Designing a minibinder against ribosomal protein uS9

A tyrosine sits on a helix of the small ribosomal subunit protein uS9, next to a patch of leucines and a phenylalanine, with charged residues around the rim. This is the site addressed by a 79-residue helical minibinder. All the structures and binding effects described here come from computation rather than experiment.

Target sequence: MATQAVQVFGKKKNATAVARCVQGKGLIKVNGVPLKLYAPEILRAKLYEPILLLGTDKFAEVDIRLKVSGGGHVSQVYAVRQAIAKAIVAYYAKYVDEHSKNTLKTALIQFDRTLLVADPRRCEPKKFGGKGARSRFQKSYR

Starting binder: ESELERFIERNYNEYKNFLEYLAEDDDDDSEEELEAVIAIMLRIFRFLLRKFLGEGADDDRIDRLVARMRRRLIRVIRQ

This is the structural model for those sequences.
């Protein structure tokens, strides 16, 4: 009870990110490096989505430390992105209140549901006449 | 109205500070990242603005506000 901590994980294809979120001062590190320095610059923008969407004030009182392994750079970025979103939601559910947690969760899902829900597209290569099973799946209910 | 103005300015200041943080120790080859971040910021700003204004939100008004925010943020990375 004295230590306010949650641990969650995010996944994309073969990449897995484990996040430990504790009470703190707004630190976010991935594999020991600050978020600003992690991954290629273009991919880093994706990591900022949960922070900018919910507001930096939501992250100002926590420290999130992530370890990511497996997959390629893009998959690792998406795994970390998901883990950050899950961590702040789990922290608020456990240590703040359910209403605040639901507000954060709803905002994340409405903006981009892959922030909280795994994207299964890893399993669908494009060698079948260019049709994407995911986009075709939404159109073919039959 | 004064609530909307405060909402817009609060978001602008947050985005500006974040862009300045990203740019402090970068060289000029980070312009593509900053533009990508601005695109994400504008997508988020549009989303939040619709929620702030509610179901009666006028798309033309939202478009004008987002366009103004874009111009302001582009000036931040150009300075």
């Amino acid at each position: 009870m004295a230590t306010q901590a949650v641990q969650v994980f995010g996944k994309k294809k073969n990449a897995t990110a484990v996040a430990r979120c504790v009470q703190g001062k707004g630190l976010i590190k991935v594999n020991g490096v600050p978020l600003k320095l992690y991954a290629p610059e273009i991919l880093r923008a994706k990591l900022y989505e949960p922070i900018l969407l919910l507001g930096t004030d939501k992250f100002a009182e926590v420290d999130i430390r992530l370890k990511v392994s497996g997959g390629g750079h893009v998959s690792q970025v998406y795994a970390v992105r998901q883990a950050i979103a899950k961590a702040i939601v789990a922290y608020y559910a456990k240590y703040v209140d359910e209403h605040s947690k639901n507000t954060l969760k709803t905002a994340l899902i409405q903006f981009d549901r892959t922030l909280l829900v795994a994207d299964p597209r890893r399993c669908e290569p494009k060698k079948f006449g260019g049709k994407g099973a995911r986009s075709r799946f939404q159109k073919s209910y039959r | 109205e004064s609530e909307l103005e405060r909402f817009i300015e609060r978001n602008y200041n947050e985005y500006k500070n974040f862009l300045e943080y990203l740019a402090e120790d970068d060289d000029d080859d980070s312009e593509e990242e900053l533009e990508a971040v601005i695109a994400i910021m504008l997508r988020i700003f549009r989303f939040l603005l619709r929620k702030f204004l509610g179901e009666g939100a006028d798309d033309d008004r939202i478009d004008r506000l987002v366009a103004r925010m874009r111009r302001r943020l582009i000036r931040v990375i150009r300075q």

The binder's first helix rests F18 and L22 against that tyrosine, target Y48. Its second helix lays V37, I40, M41, I44 and F47 along a strip running from target A45 past L52 and L53 to F111. Binder E33 and R43 form salt bridges with target R44 and E49, respectively. Each candidate adds mutations to the running best, initially this design, and is compared with it.

Candidate 1, D25G/I40V, is predicted to be strongly beneficial. Glycine removes a loop aspartate that grazes target K36, while the smaller valine keeps the isoleucine's contacts with target A45 and E49. A more flexible loop or a closer helix fit could be responsible, but neither mutation is tested alone. Both are carried forward.

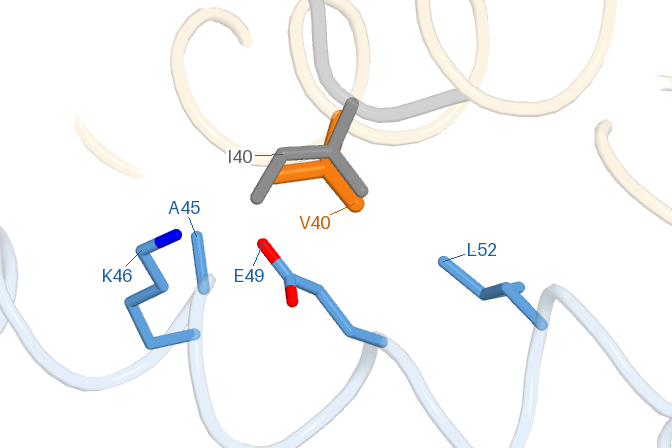
I40V beside target A45, K46, E49 and L52, with the old side chain gray, the new one orange and target residues blue. Here and below, any dashes link polar atoms that lie close in one sampled model; a bond that most other predictions lack is treated as absent in the text.

Candidate 2, V37Y/I44W, ranks far lower. Beforehand, binder V37 lies against target A45 and Y48, and binder I44 against target L52, L53 and F111. With the mutations, the binder cannot be placed reliably. The large rings may overfill the interface, though either could be to blame.

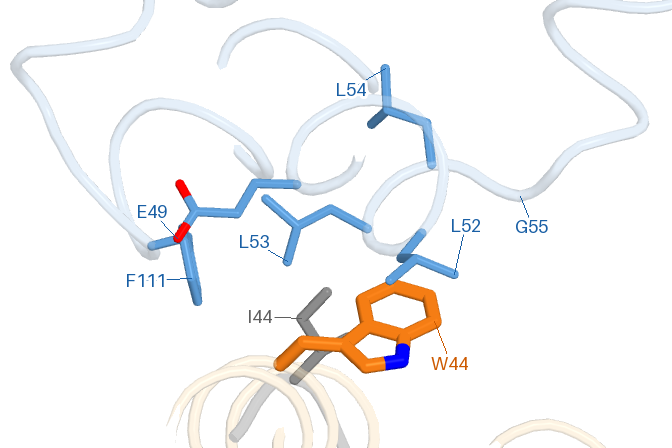
I44W with target residues including L52, L53 and F111.

Candidate 3, D28A, is predicted to be deleterious. Neither aspartate nor alanine holds a lasting contact with the target from this loop position, so the contacts do not explain the drop.

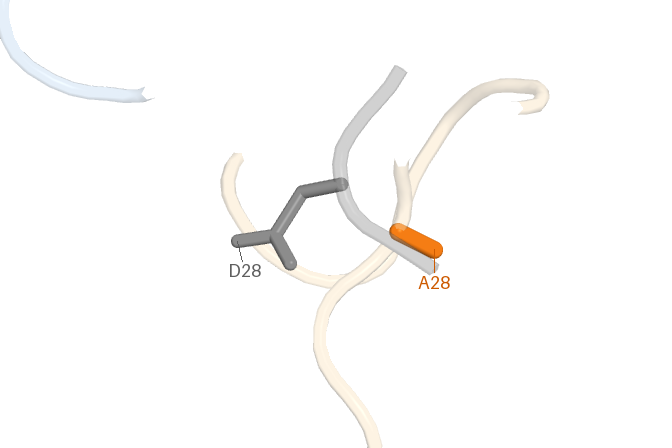
D28A, with no target residue near enough to draw.

Candidate 4, F47W, is predicted to be severely damaging. The second-helix phenylalanine sits against target L53, Q110 and F111. Tryptophan keeps these neighbors and adds target A107, so no lost contact accounts for the result. The larger ring may simply fit this surface less comfortably.

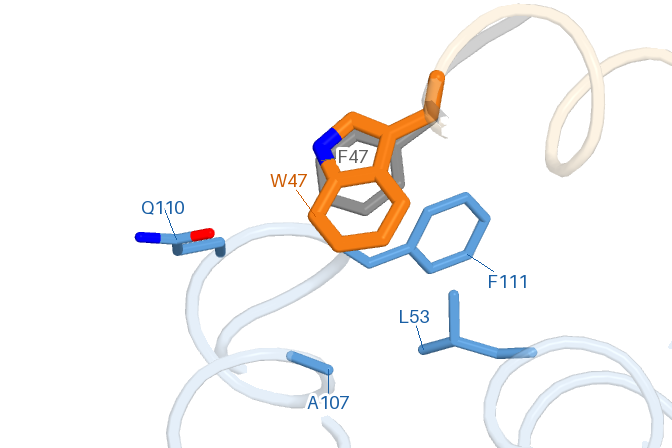
F47W among target L53, A107, Q110 and F111.

Candidate 5, D29V, ranks higher. The loop aspartate has no stable partner on the target, whereas valine brushes target E41. Removing a negative charge near that glutamate may ease repulsion. The running best now carries D25G/D29V/I40V.

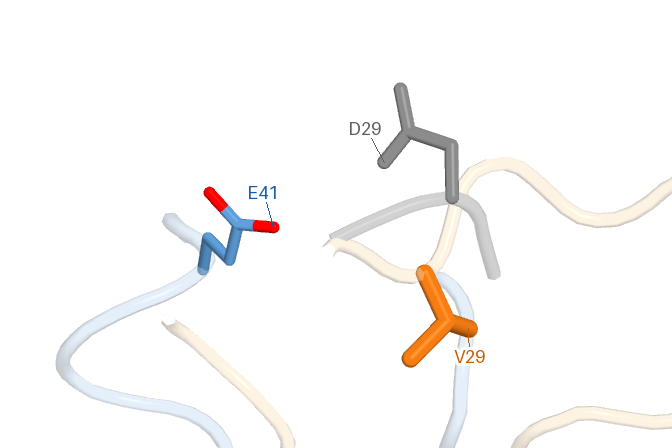
D29V near target E41.

Candidate 6, A36R, is predicted to be neutral. On the binder's second helix, alanine only skims target A45, while the longer arginine reaches target I42. The added reach brings no evident advantage, and alanine stays.

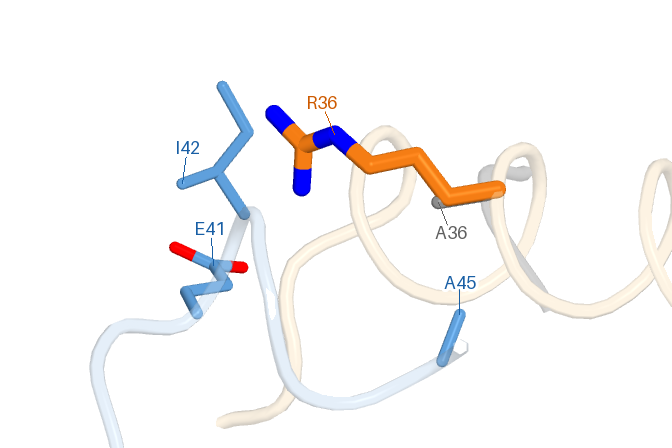
A36R with target E41, I42 and A45.

Candidate 7, I44L, ranks far lower. Leucine meets the same target residues as isoleucine, L52, L53 and F111, so the contacts offer no explanation. The two side chains are the same size but branch at different carbons, which suggests that this hydrophobic patch is sensitive to shape.

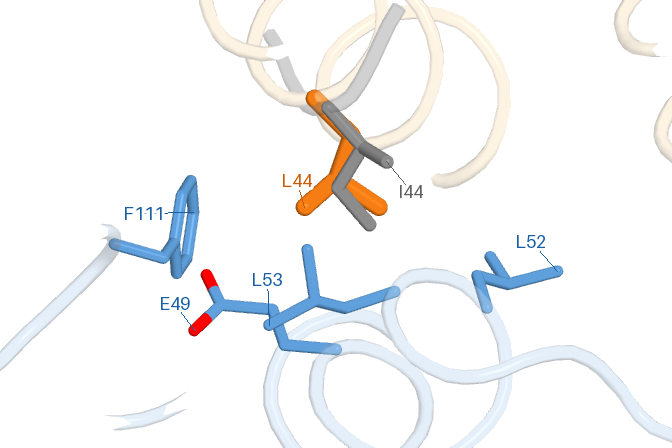
I44L against target E49, L52, L53 and F111.

Candidate 8, F47V, is predicted to be strongly deleterious. Valine loses the ring's contacts with target L53 and Q110 and only just reaches target F111. A salt bridge from binder R43 to target D112 also disappears. With both a larger and a smaller replacement faring badly, phenylalanine appears well sized for this spot.

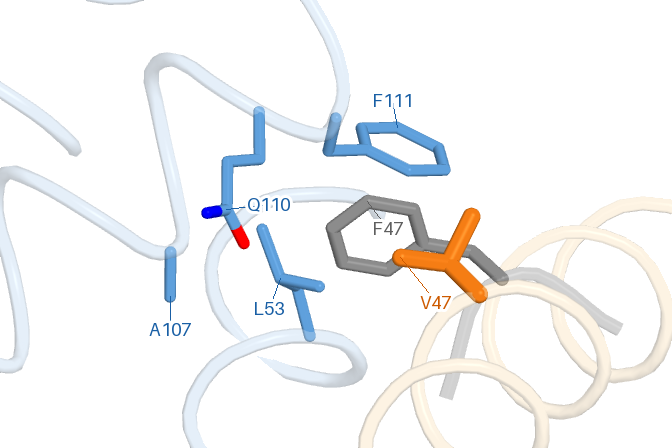
F47V with target L53, A107, Q110 and F111.

Candidate 9, E14M/L22F, ranks much lower. Methionine replaces a glutamate lying near the similarly charged target D57 and settles against target L52, G55 and T56. Phenylalanine keeps the leucine's contact with target Y48 and adds target K36. Elsewhere, however, binder F18 leaves target T56, binder Y21 loses its backbone hydrogen bond to target K36, and binder R43 loses its bridge to target D112. Both mutations lie on the binder's first helix, and either may shift how it sits.

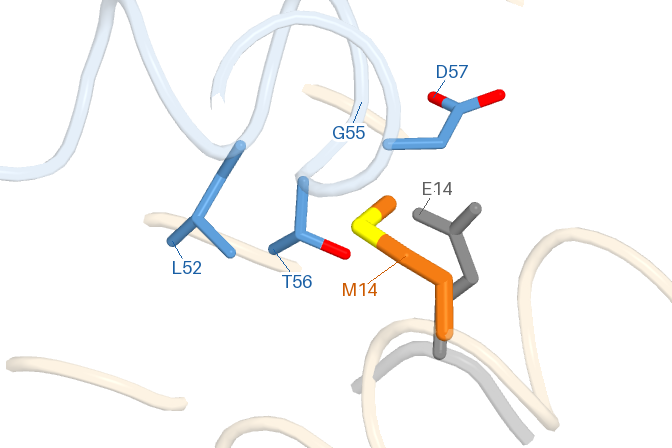
E14M beside target L52, G55, T56 and D57.

Candidate 10, A36R/L65E, is predicted to be tolerated, without a gain. Arginine trades the alanine's faint contact with target A45 for packing against target I42 and a salt bridge to target E41. Position 65, on the binder's third helix, does not engage the target consistently either way. Exposed salt bridges often yield little because water already solvates both charges, which may apply here.

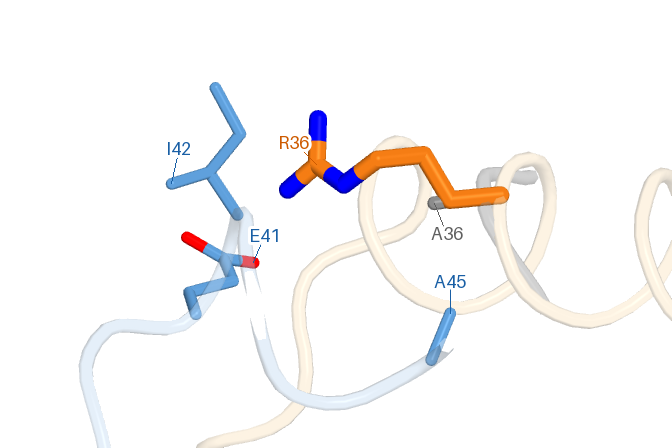
A36R near target E41, I42 and A45.

Candidate 11, A36R/G56E, leaves the ranking about the same. Arginine again lies against target I42 and pairs with target E41, while binder E33 stops packing against target R44. Binder loop position 56 has no lasting target contact as glycine or glutamate. The running best stands.

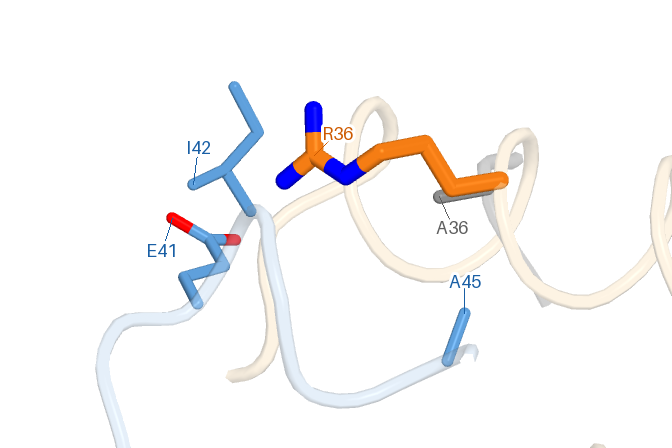
A36R alongside target E41, I42 and A45.

For candidate 12, E24G, the prediction is neutral. Glycine gives up the loop glutamate's glancing contact with target K36, which seems to contribute little. The mutation is not kept.

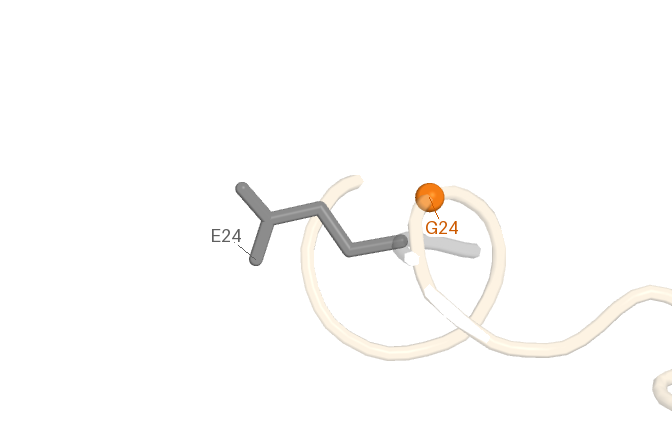
E24G, with no target residue within drawing distance.

Candidate 13, L48M, is predicted to be tolerated but no better. Both side chains merely graze target L53 from the second helix, consistent with a position at the edge of the interface.

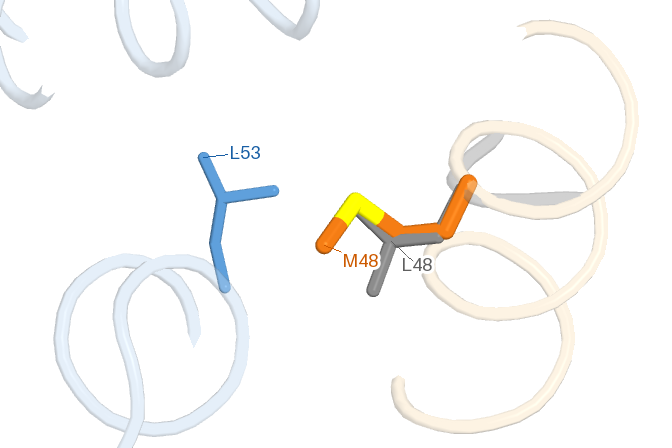
L48M next to target L53.

Candidate 14, E35L/V37T, ranks about level with the running best. Binder position 35 has no regular partner on the target before or after. Threonine, similar in shape to valine but polar, turns firm contact with target A45 and Y48 into light contact with these and target L52. Binder E33 gains a hydrogen bond to target Y48, while binder F18 loses target T56. The gains and losses may cancel.

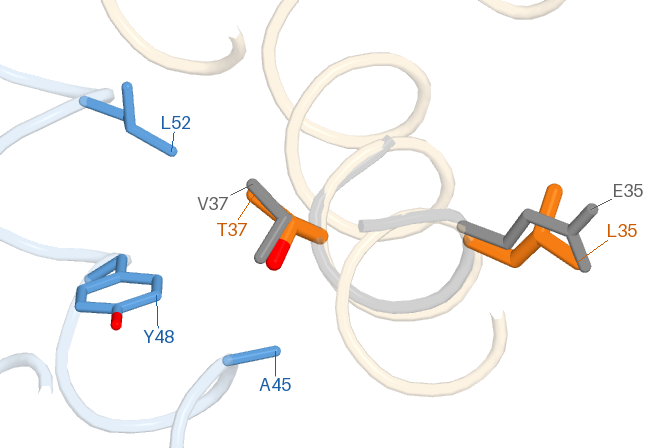
V37T and E35L with target A45, Y48 and L52.

Candidate 15, F18I, is predicted to be highly damaging. Phenylalanine spans target Y48, L52 and T56, and isoleucine retains L52 and T56 but loses the tyrosine. Binder D27 also parts from target L37. The missing contact between aromatic rings is a plausible cause, and isoleucine may also sit less well in the first helix.

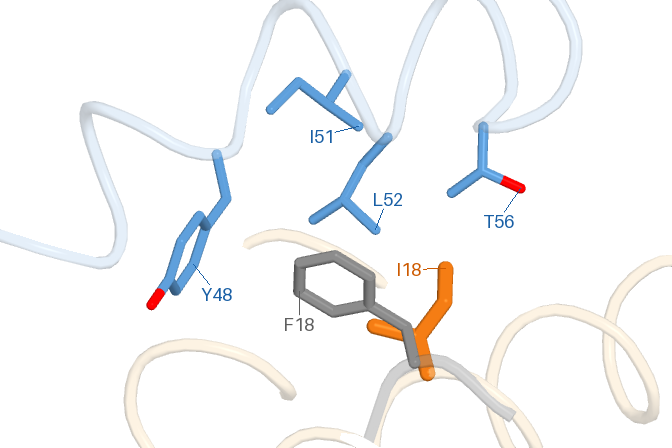
F18I among target Y48, I51, L52 and T56.

Candidate 16, D28A/A36R, is predicted to be neutral. The new loop alanine brushes target K36, and arginine engages target E41 and I42. Binder E14 gains contact with target G55, but binder V37 loses target A45 and binder R43 loses its bridge to target D112. D28A alone ranks lower in candidate 3, but both D29V and A36R are now present, so the difference cannot be assigned to either.

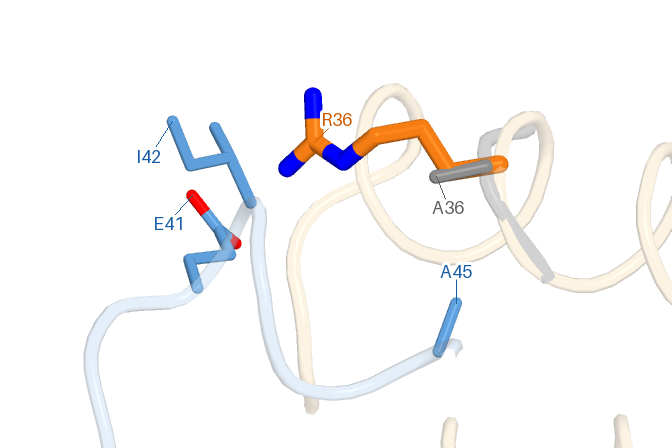
A36R beside target E41, I42 and A45.

Candidate 17, L48K/L65Y, ranks about the same. Where leucine skims target L53, lysine lies against it and hydrogen bonds to its backbone. Binder position 65 still lacks a lasting contact. The cost of taking a charged group partly out of water may offset the new bond.

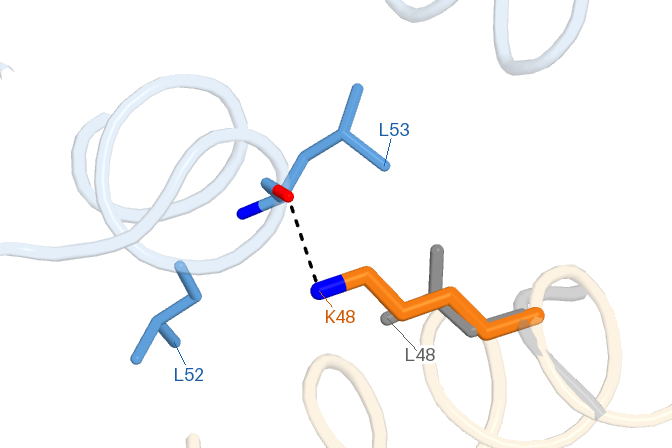
L48K with target L52 and L53.

Candidate 18, N11Q/A36L, is predicted to be tolerated, with no advantage. Binder position 11, on the first helix, has no lasting target contact as either amide. Leucine swaps the alanine's light touch on target A45 for contact with target I42, much as arginine does, and neither mutation is kept.

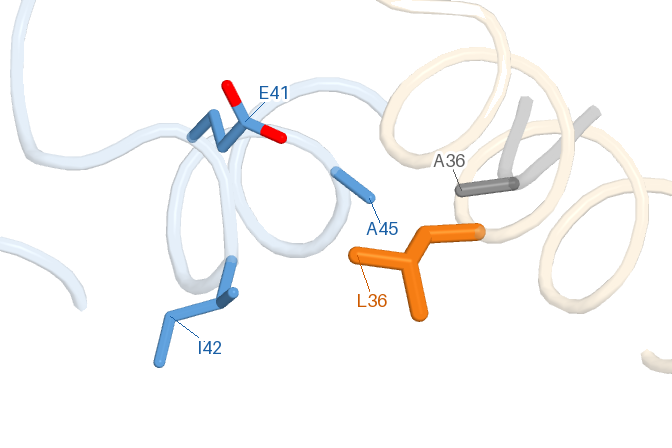
A36L near target E41, I42 and A45.

The overall best is candidate 5, which carries D25G/D29V/I40V. It ranks far higher than the start, and its interface is predicted with confidence.

Final binder: ESELERFIERNYNEYKNFLEYLAEGDDDVSEEELEAVIAVMLRIFRFLLRKFLGEGADDDRIDRLVARMRRRLIRVIRQ

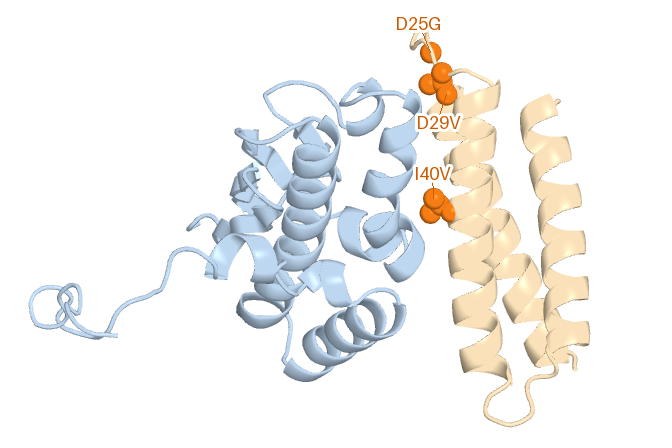
The final complex, with the target pale blue, the binder pale orange and side chains that differ from the start as orange spheres.

Against this target, the predictions favor a closely fitted hydrophobic center: binder F18 across target Y48 and L52, the beta-branched I44 against target L52, L53 and F111, and binder F47 against target L53, Q110 and F111. Compact side chains at binder positions 37 and 40 appear to suit the surface around target A45. At the rim, binder E33 pairs with target R44, and binder R43 with target E49 and D112, although neither is tested by mutation.

The predictions also favor valine over aspartate at binder position 29, near target E41, and glycine at 25 together with valine at 40. Removing loop acids is no general rule, as binder positions 24 and 28 show, and extra contacts from positions 36 and 48 bring no predicted gain. The predictions argue against resizing or reshaping binder F18, I44 and F47, and against adding bulk as in V37Y/I44W or E14M/L22F.